User: The target is a TonB family protein from Rhizobacter sp. SG703.

Target sequence: MHLKSEIACFCLLFIVWTVDAQAQAPNCPNLQAAVDSVAFPEEAIQLGIGEGNAVVAFTVRADGEVVDKQVKSATHPVFGDAALSVVSRLRCDRRSTSLQTQLPVNFKFGDPLSLALFEQTGCKGAAQQLLGFPREAIQLGLTRGETVIEFRVDADGRPTEVVILASTHEVFSKVARGFVERLNCKPTVNRMRIPFGFRLE

Starting binder sequence: MRRAIVEFAIVKRFPESMTREEILEKARKVFRENKEEAKKKGIEVEVDARVYNVPGRGKFLVLYFRLESDDPDFKFNVPFDI

Backbone model:
């Protein structure tokens, strides 16, 4: 009962992009490696665009060569360019006949699996409050932002070595930094990483 | 009027031997308690819980929070203890 409702609430911040191949895919053994080799577009970060998708049409020739690559659709040109890079890196199996196909590529600023390797545990002061949408962002006409903050915790439980790994605008990373710097956490040797998303809708 | 939305994630590691269902039940308890407290302050809270099994390292619970409010100046107490 509750699992179905909770699944429907999936609009989450990701700090490393992912690919979701929904259409019939050719047999290209290196698909995941090709996807993993293409970073989230830096230009999208600078434009404040934290997610997007593209569909690339292409032909797999009988010898396995990928040709005739064309962006069929993209939510923004930077994702079209990134998706072309993914397809250009494909190494596909030989075929009896050529195959015309397409690859949908989804880009999200964040990767849940890489986040899963950076646990955030035992932070005291649950009264440390995360602020809502920053007023400075409203004054700048920004309606969305994303930021990723990484830090260590010293022996006294205080955040140290605070680094902004990615941010769509400094107004959002300033909020994340202020929140993190006020935490008190269990000492750990692990680095901690928190992704933040901000929107007005 | 516009609604302010803030999203973030927290991650906790569990022993590989702990079942996915046991881990998710811990998350549901935190979600229920946190949601009631936030609602008193006009904050709607949605939580998506996912468990990733990483062989040799453990199971990782990732909680994706989505906070919504009509007040963009809202303040939310993050529940780091699970």
């Amino acid at each position: 009962m509750h699992l179905k409702s909770e699944i429907a609430c999936f609009c989450l911040l990701f700090i490393v992009w992912t690919v979701d191949a929904q259409a019939q895919a050719p047999n290209c053994p290196n698909l995941q490696a090709a996807v993993d080799s293409v970073a989230f577009p830096e230009e999208a970060i600078q434009l404040g665009i934290g997610e997007g998708n593209a569909v690339v049409a292409f032909t797999v020739r009988a010898d396995g060569e990928v040709v005739d690559k064309q962006v069929k659709s993209a939510t923004h040109p930077v994702f079209g360019d990134a998706a072309l890079s993914v397809v250009s890196r494909l190494r596909c199996d030989r075929r009896s006949t050529s195959l015309q196909t397409q690859l949908p590529v989804n880009f999200k600023f964040g990767d849940p699996l890489s986040l899963a390797l950076f646990e955030q545990t035992g932070c005291k002061g649950a009264a440390q409050q995360l602020l809502g949408f920053p007023r400075e962002a409203i004054q700048l006409g920004l309606t969305r932002g994303e930021t990723v903050i990484e830090f260590r915790v010293d022996a006294d439980g205080r955040p140290t070595e605070v680094v902004i790994l990615a941010s769509t605008h400094e107004v959002f990373s300033k909020v994340a930094r202020g929140f993190v710097e006020r935490l008190n956490c269990k000492p750990t040797v692990n680095r901690m990483r928190i992704p933040f998303g901000f929107r007005l809708e | 009027m516009r609604r302010a939305i803030v999203e973030f994630a927290i991650v906790k590691r569990f022993p590989e031997s702990m079942t996915r269902e046991e881990i998710l039940e811990k998350a549901r308890k935190v979600f229920r308690e946190n949601k009631e407290e936030a609602k008193k302050k006009g904050i709607e809270v949605e939580v998506d819980a996912r468990v990733y099994n990483v062989p040799g390292r453990g199971k990782f619970l990732v909680l994706y929070f989505r906070l919504e409010s009509d007040d963009p100046d809202f303040k939310f107490n993050v529940p780091f203890d699970i």

All structures and binding effects here come from computation, not measurement.

In the first round, does the binder attach better after the swaps Arg2His/Asn77Phe?

Expert: No, it is predicted to attach far less well, so the starting design remains the reference. Binder Arg2 rests against target Leu200, and Asn77 only grazes target residues Ala126 to Gln129. The variant has no reliable docked structure, leaving the cause unclear.

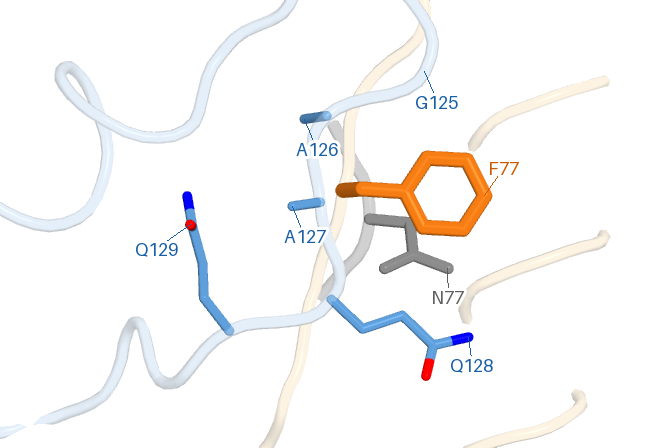
Asn77Phe near target Gly125 to Gln129, with the old side chain gray, the new one orange and target residues blue. Only one of the repeated predictions is pictured each time, with dashes for its possible hydrogen bonds; a bond that most other predictions lack is treated as absent in the text.

User: Is Ala9Lys/Phe60His a downgrade from the reference?

Expert: Yes, a large predicted downgrade, again without a trustworthy pose. Ala9 touches target Pro195, and Phe60 lies against target Ala116 and Leu117. Charged or polar replacements may suit these nonpolar surfaces poorly, though either swap could be responsible.

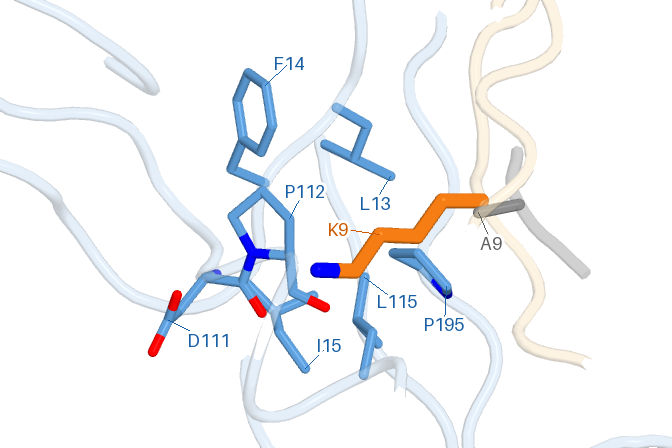
Ala9Lys laid onto the earlier pose, near target Pro112, Leu115 and Pro195.

User: Does Lys12Asn/Arg50Met/Phe80Arg retain less affinity?

Expert: Yes, far less is predicted, and its placement is uncertain. In the reference, Lys12 meets target Thr121, Arg50 has no consistent partner, and Phe80 nestles among target Gln120, Cys123, Phe179 and Leu183. Putting a charge into that largely hydrophobic patch is a plausible cause, but it is not isolated.

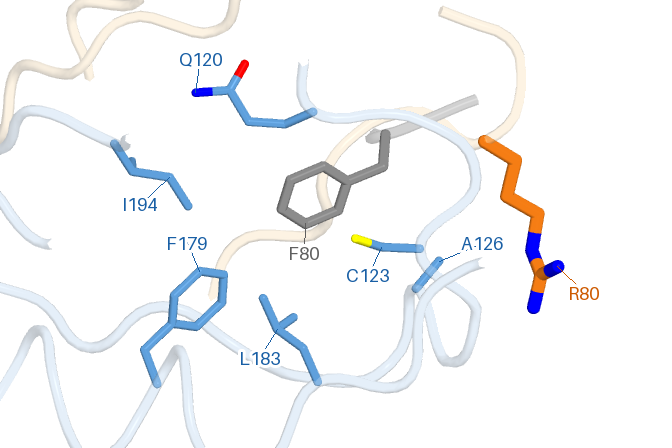
Phe80Arg laid onto the earlier pose, near target Cys123, Phe179 and Leu183.

User: Should Lys12Phe be considered a gain-of-binding variant?

Expert: Yes, it gains predicted binding and becomes the reference. In the binder's first strand, position 12 trades contact with target Thr121 for Gly122. The binder shifts, and its Phe8 picks up target Leu131, Phe179 and Ile194, while the salt bridge from Arg66 to target Glu201 and the backbone hydrogen bond from Pro72 to target Phe133 disappear. Better burial of Phe8 may matter more than the new ring's own contact.

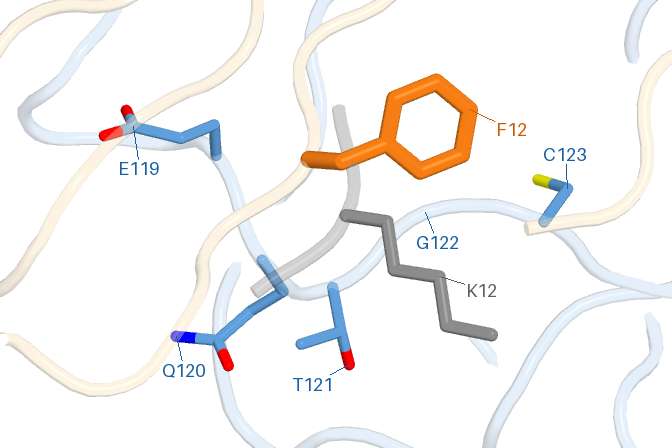
Lys12Phe beside target Glu119 to Cys123.

User: Does Ala49Gly weaken or strengthen the association?

Expert: It greatly weakens the predicted association. Ala49, in the second strand, only brushes target His2 and Leu3, and glycine has no lasting contact. The binder moves, gaining some contacts but losing that of Phe8 with target Ile194 and a backbone bond from Phe76 to target Leu131. Glycine's flexibility may destabilize the strand, since the local contacts hardly explain so large a drop.

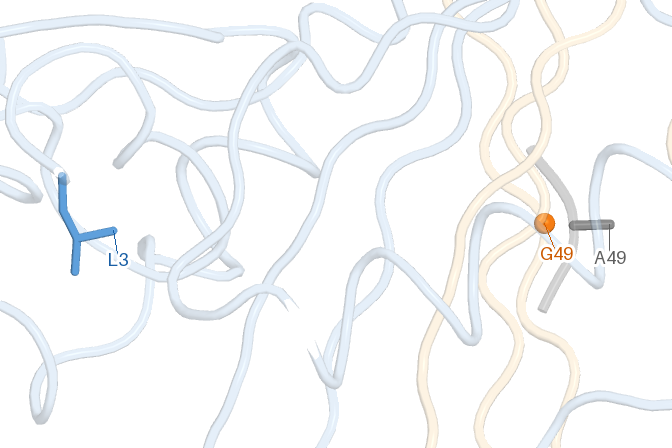
Ala49Gly near target Leu3.

User: With Asp73Met/Lys75Trp, does the binder hold on any differently?

Expert: Yes, it is expected to hold on better, and this becomes the reference. Both positions lie in the fourth strand. Asp73 has a salt bridge to target Arg135, whereas methionine stretches along target Leu130 to Pro134. Lys75 touches target Leu130, while tryptophan also covers Gln128, Gln129 and Arg182.

Binder Pro72 and Phe74 gain backbone bonds to target Phe133 and Leu131, though Ala9 loses its bond to target Pro195. Broad packing and strand pairing seem to outweigh the lost salt bridge, but neither swap can be credited alone.

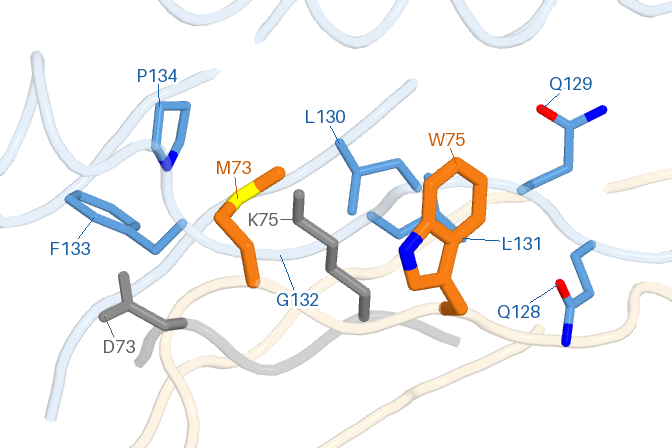
Asp73Met/Lys75Trp along target Gln128 to Pro134.

User: Does the binder attach better after Arg2Leu/Asp48Leu?

Expert: No, its predicted attachment is far poorer. Leu2 meets target Leu200 and Glu201 just as arginine does, and position 48 has no regular partner either way. Yet the binder shifts, and Met73 leaves target Leu131, Phe133 and Pro134. The contacts at the swapped positions do not explain this.

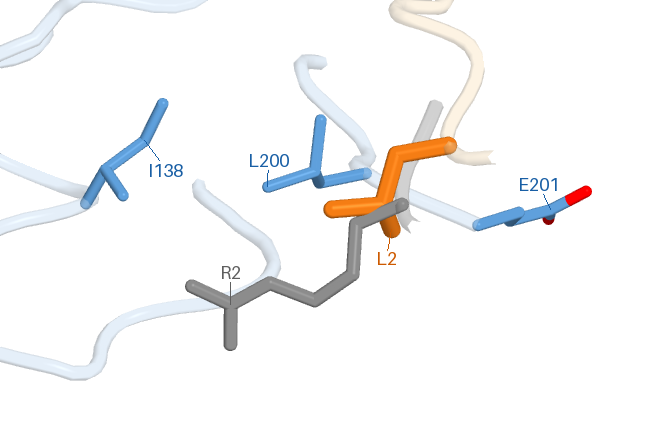
Arg2Leu near target Ile138, Leu200 and Glu201.

User: Would Glu7Leu/Val11Ala/Phe80Leu count as a downgrade?

Expert: No, it is a predicted upgrade and the new reference. Leu7 gives up glutamate's salt bridge to target Arg199, but keeps the backbone bond to target Gly197 and now lies against that residue. Ala11 touches target Leu115, as valine does. In the terminal loop, Phe80 contacts target Cys123 to Gly125, Phe179 and Leu183, whereas leucine settles against Phe118, Cys123 and Ala127.

Binder Ala9 also regains target Pro195, and Arg66 no longer sits near the like charge of target Arg199. The smaller side chains may allow a closer fit, though the credit cannot be divided.

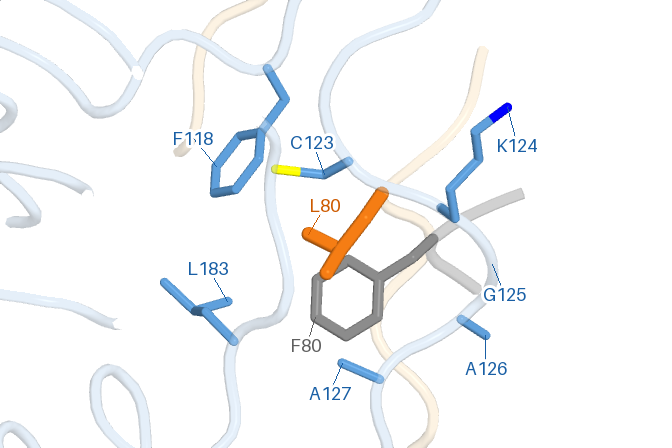
Phe80Leu among target Phe118, Cys123, Ala127 and Leu183.

User: Does Ala11Leu/Leu80Phe retain less affinity than the reference?

Expert: Yes, its computed affinity is far lower. Leu11 leaves target Leu115 and only skims Pro112 and Gln120, while Phe80 keeps none of leucine's contacts. As the binder moves, Ile10 loses target Phe118 and Val78 loses its backbone bond to target Ala127. Earlier references accommodate Phe80, so the extra bulk at 11 is the likelier problem.

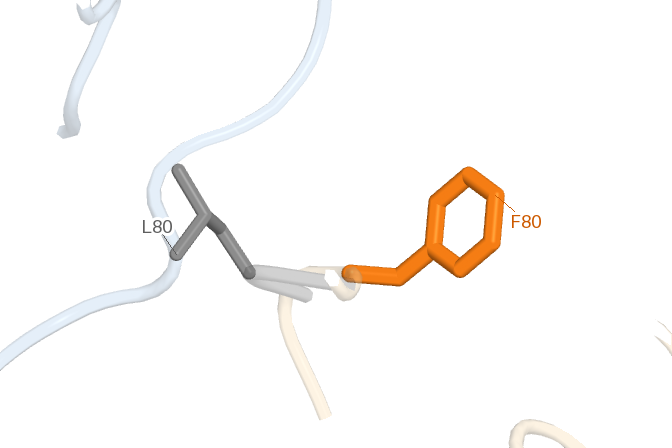
Leu80Phe with the old binder laid onto the new pose, and no target residue close enough to draw.

User: Is Arg3Ile/Ala9Thr/Val62Ala a gain-of-binding variant?

Expert: No, predicted binding is neutral despite a shift in pose, so the reference stays. Ile3 keeps arginine's backbone bond to target Glu201. Thr9 still touches target Pro195, adding a backbone bond to it and contact with target Leu115. Ala62 drops valine's faint contacts with target Pro112 and Leu115. Small gains and losses may cancel.

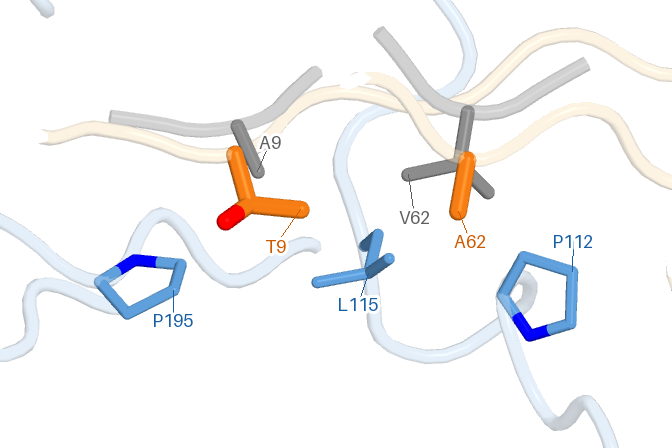
Ala9Thr/Val62Ala near target Pro112, Leu115 and Pro195.

User: Does Phe60Trp weaken or strengthen the association?

Expert: Neither, in the prediction, and it is not kept. Phe60, in the third strand, has no persistent target contact in this reference. The larger tryptophan reaches target Leu117, but that peripheral contact apparently adds little.

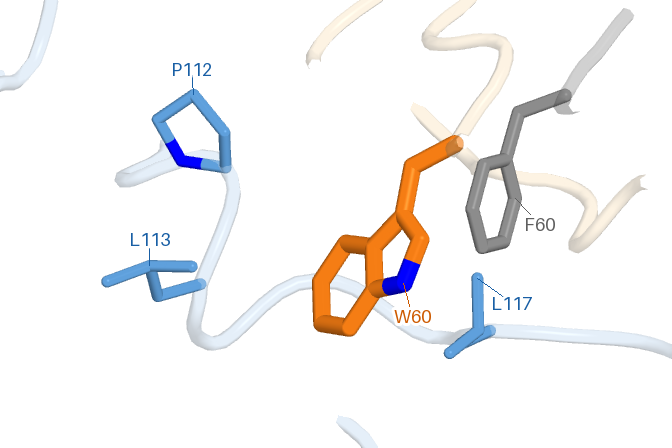
Phe60Trp near target Pro112, Leu113 and Leu117.

User: Does the hold change with Ala11Leu/Tyr64Glu?

Expert: Yes, the binder loses much of its predicted hold. Leu11 meets target Gln120 instead of Leu115. Tyr64 only grazes target Pro112, while glutamate forms a salt bridge with target Lys108 but approaches the like-charged Asp111. The binder shifts, and although Arg66 regains its salt bridge to target Glu201, Ile10 again loses target Phe118. That repeated loss suggests Leu11 fits badly, though it is never tested alone.

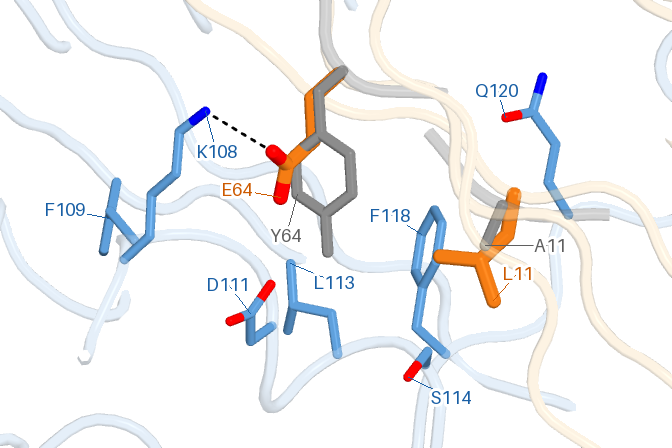
Ala11Leu/Tyr64Glu near target Lys108, Asp111, Phe118 and Gln120.

User: Does Val78Ile/Leu80Trp attach better?

Expert: No, it is predicted to attach about as before, and the reference stands. Ile78 keeps valine's contacts with target Gln129 and Phe179 but lacks the backbone bond to target Ala127. Trp80 stays on target Cys123, exchanging Phe118 and Ala127 for Gly125 and Leu183. This patch seems to accept hydrophobic side chains of several sizes.

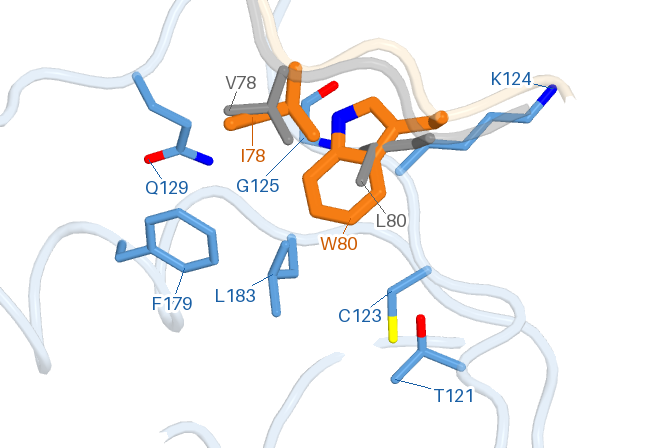
Val78Ile/Leu80Trp near target Cys123, Gln129, Phe179 and Leu183, with the old binder laid onto the new pose.

User: Is Leu67Ile/Phe76Ser a downgrade?

Expert: Yes, a steep one in the prediction. Position 67 just brushes target Leu131 with either side chain. Phe76 presses against that leucine and makes a backbone bond to target Gln129, while serine manages only glancing contacts. The binder shifts, and Met73 loses target Leu131 to Phe133. Removing the ring probably loosens the whole fourth strand, although Ile67 could contribute.

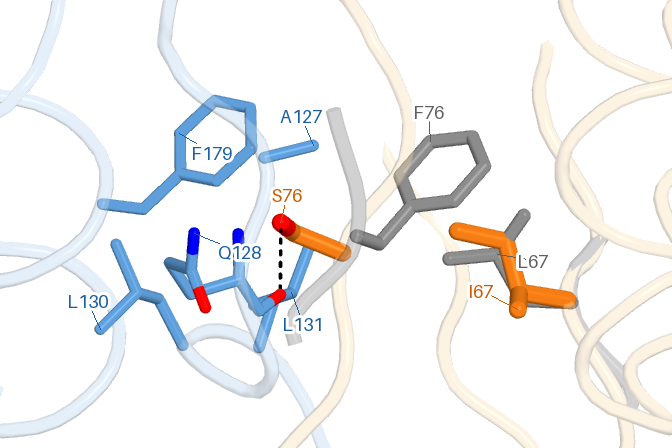
Leu67Ile/Phe76Ser near target Ala127, Leu131 and Phe179, with the old binder laid onto the new pose.

User: Does Asn77Ile retain less affinity?

Expert: Yes, far less is expected. Asn77 touches target Ala126, while isoleucine meets Ala127. Further along the strand, Met73 leaves target Leu131 to Phe133 and picks up Arg135. The first round's Phe77 variant also fares badly, so a bulky hydrophobic residue here may disturb how the strand lies against the target.

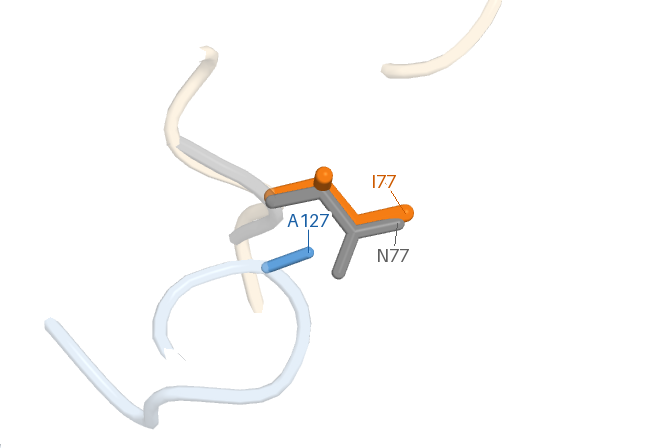
Asn77Ile beside target Ala127, with the old binder laid onto the new pose.

User: Should Ile10Leu/Met73Asp/Phe74Lys be considered a gain of binding?

Expert: No, it loses predicted binding. Position 10 moves from target Phe118 to Gln120 and Ile194. Asp73 restores the salt bridge to target Arg135 but gives up methionine's broad contact. Lys74 loses phenylalanine's packing against target Leu131 and Gly132, along with the backbone bond to Leu131.

In the shifted pose, Trp75 takes over some of that surface, but Phe8 loses target Phe179 and Pro72 its bond to target Phe133. The salt bridge appears a poor substitute for these contacts.

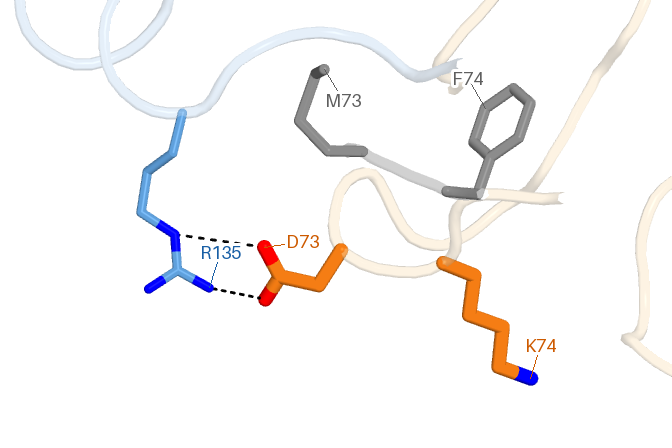
Met73Asp/Phe74Lys near target Arg135, with the old binder laid onto the new pose.

User: Does Leu7Thr/Arg13Lys weaken or strengthen the association?

Expert: It is predicted to do neither, and is not kept. Thr7 preserves the backbone pairing with target Gly197 and replaces leucine's packing with a side-chain hydrogen bond to that residue's backbone. Lys13 touches target Gln120 in place of arginine's salt bridge to target Glu119. Binder Arg66 again nears target Arg199. Neither the leucine nor that salt bridge looks essential.

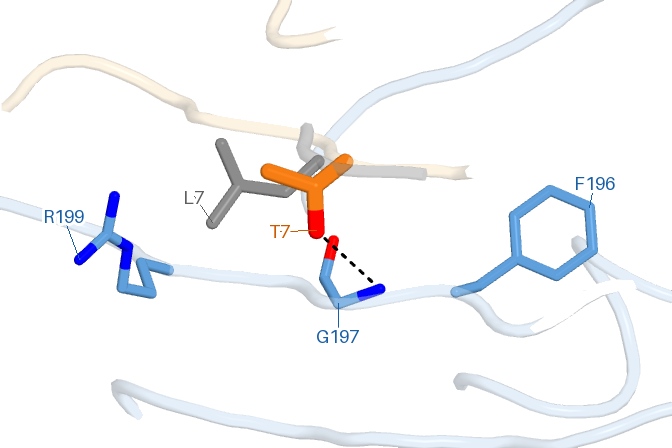
Leu7Thr beside target Phe196, Gly197 and Arg199.

User: Which design is best overall, and what does this target want from a binder?

Expert: The best is the reference from round eight, carrying Glu7Leu/Val11Ala/Lys12Phe/Asp73Met/Lys75Trp/Phe80Leu. It is predicted to bind far better than the start, with a confidently modelled interface.

Final binder sequence: MRRAIVLFAIAFRFPESMTREEILEKARKVFRENKEEAKKKGIEVEVDARVYNVPGRGKFLVLYFRLESDDPMFWFNVPLDI

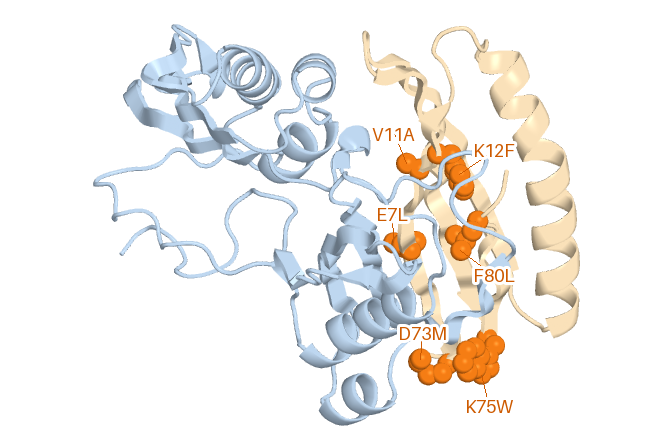
The whole final complex, with the target pale blue, the binder pale orange and side chains that differ from the start as orange spheres.

The predictions favor a binder that pairs two strands with the target's own. Binder positions 3, 5 and 7 make backbone bonds to target Glu201, Arg199 and Gly197, and the side chains at 3 and 7 can vary. Positions 72, 74, 76 and 78 pair with target Phe133, Leu131, Gln129 and Ala127.

Around this pairing, they favor hydrophobic side chains. Binder Val6, Phe8, Phe74 and Phe76 gather on target Leu131, Phe8 and Val78 meet target Phe179, and Ile10, Phe12 and Leu80 cover target Phe118. Met73 and Trp75 together spread along target Gln128 to Pro134. Small residues suit positions 9 and 11, asparagine suits 77, and leucine or an aromatic ring suits 80.

They disfavor glycine at 49 and isoleucine at 77, each costly alone. Evidence from combined swaps also argues against leucine at 11, serine at 76, positive charges at 9, 74 or 80, and replacing Arg2. Salt bridges appear expendable, and adding one at the expense of strand pairing or hydrophobic packing is not expected to help.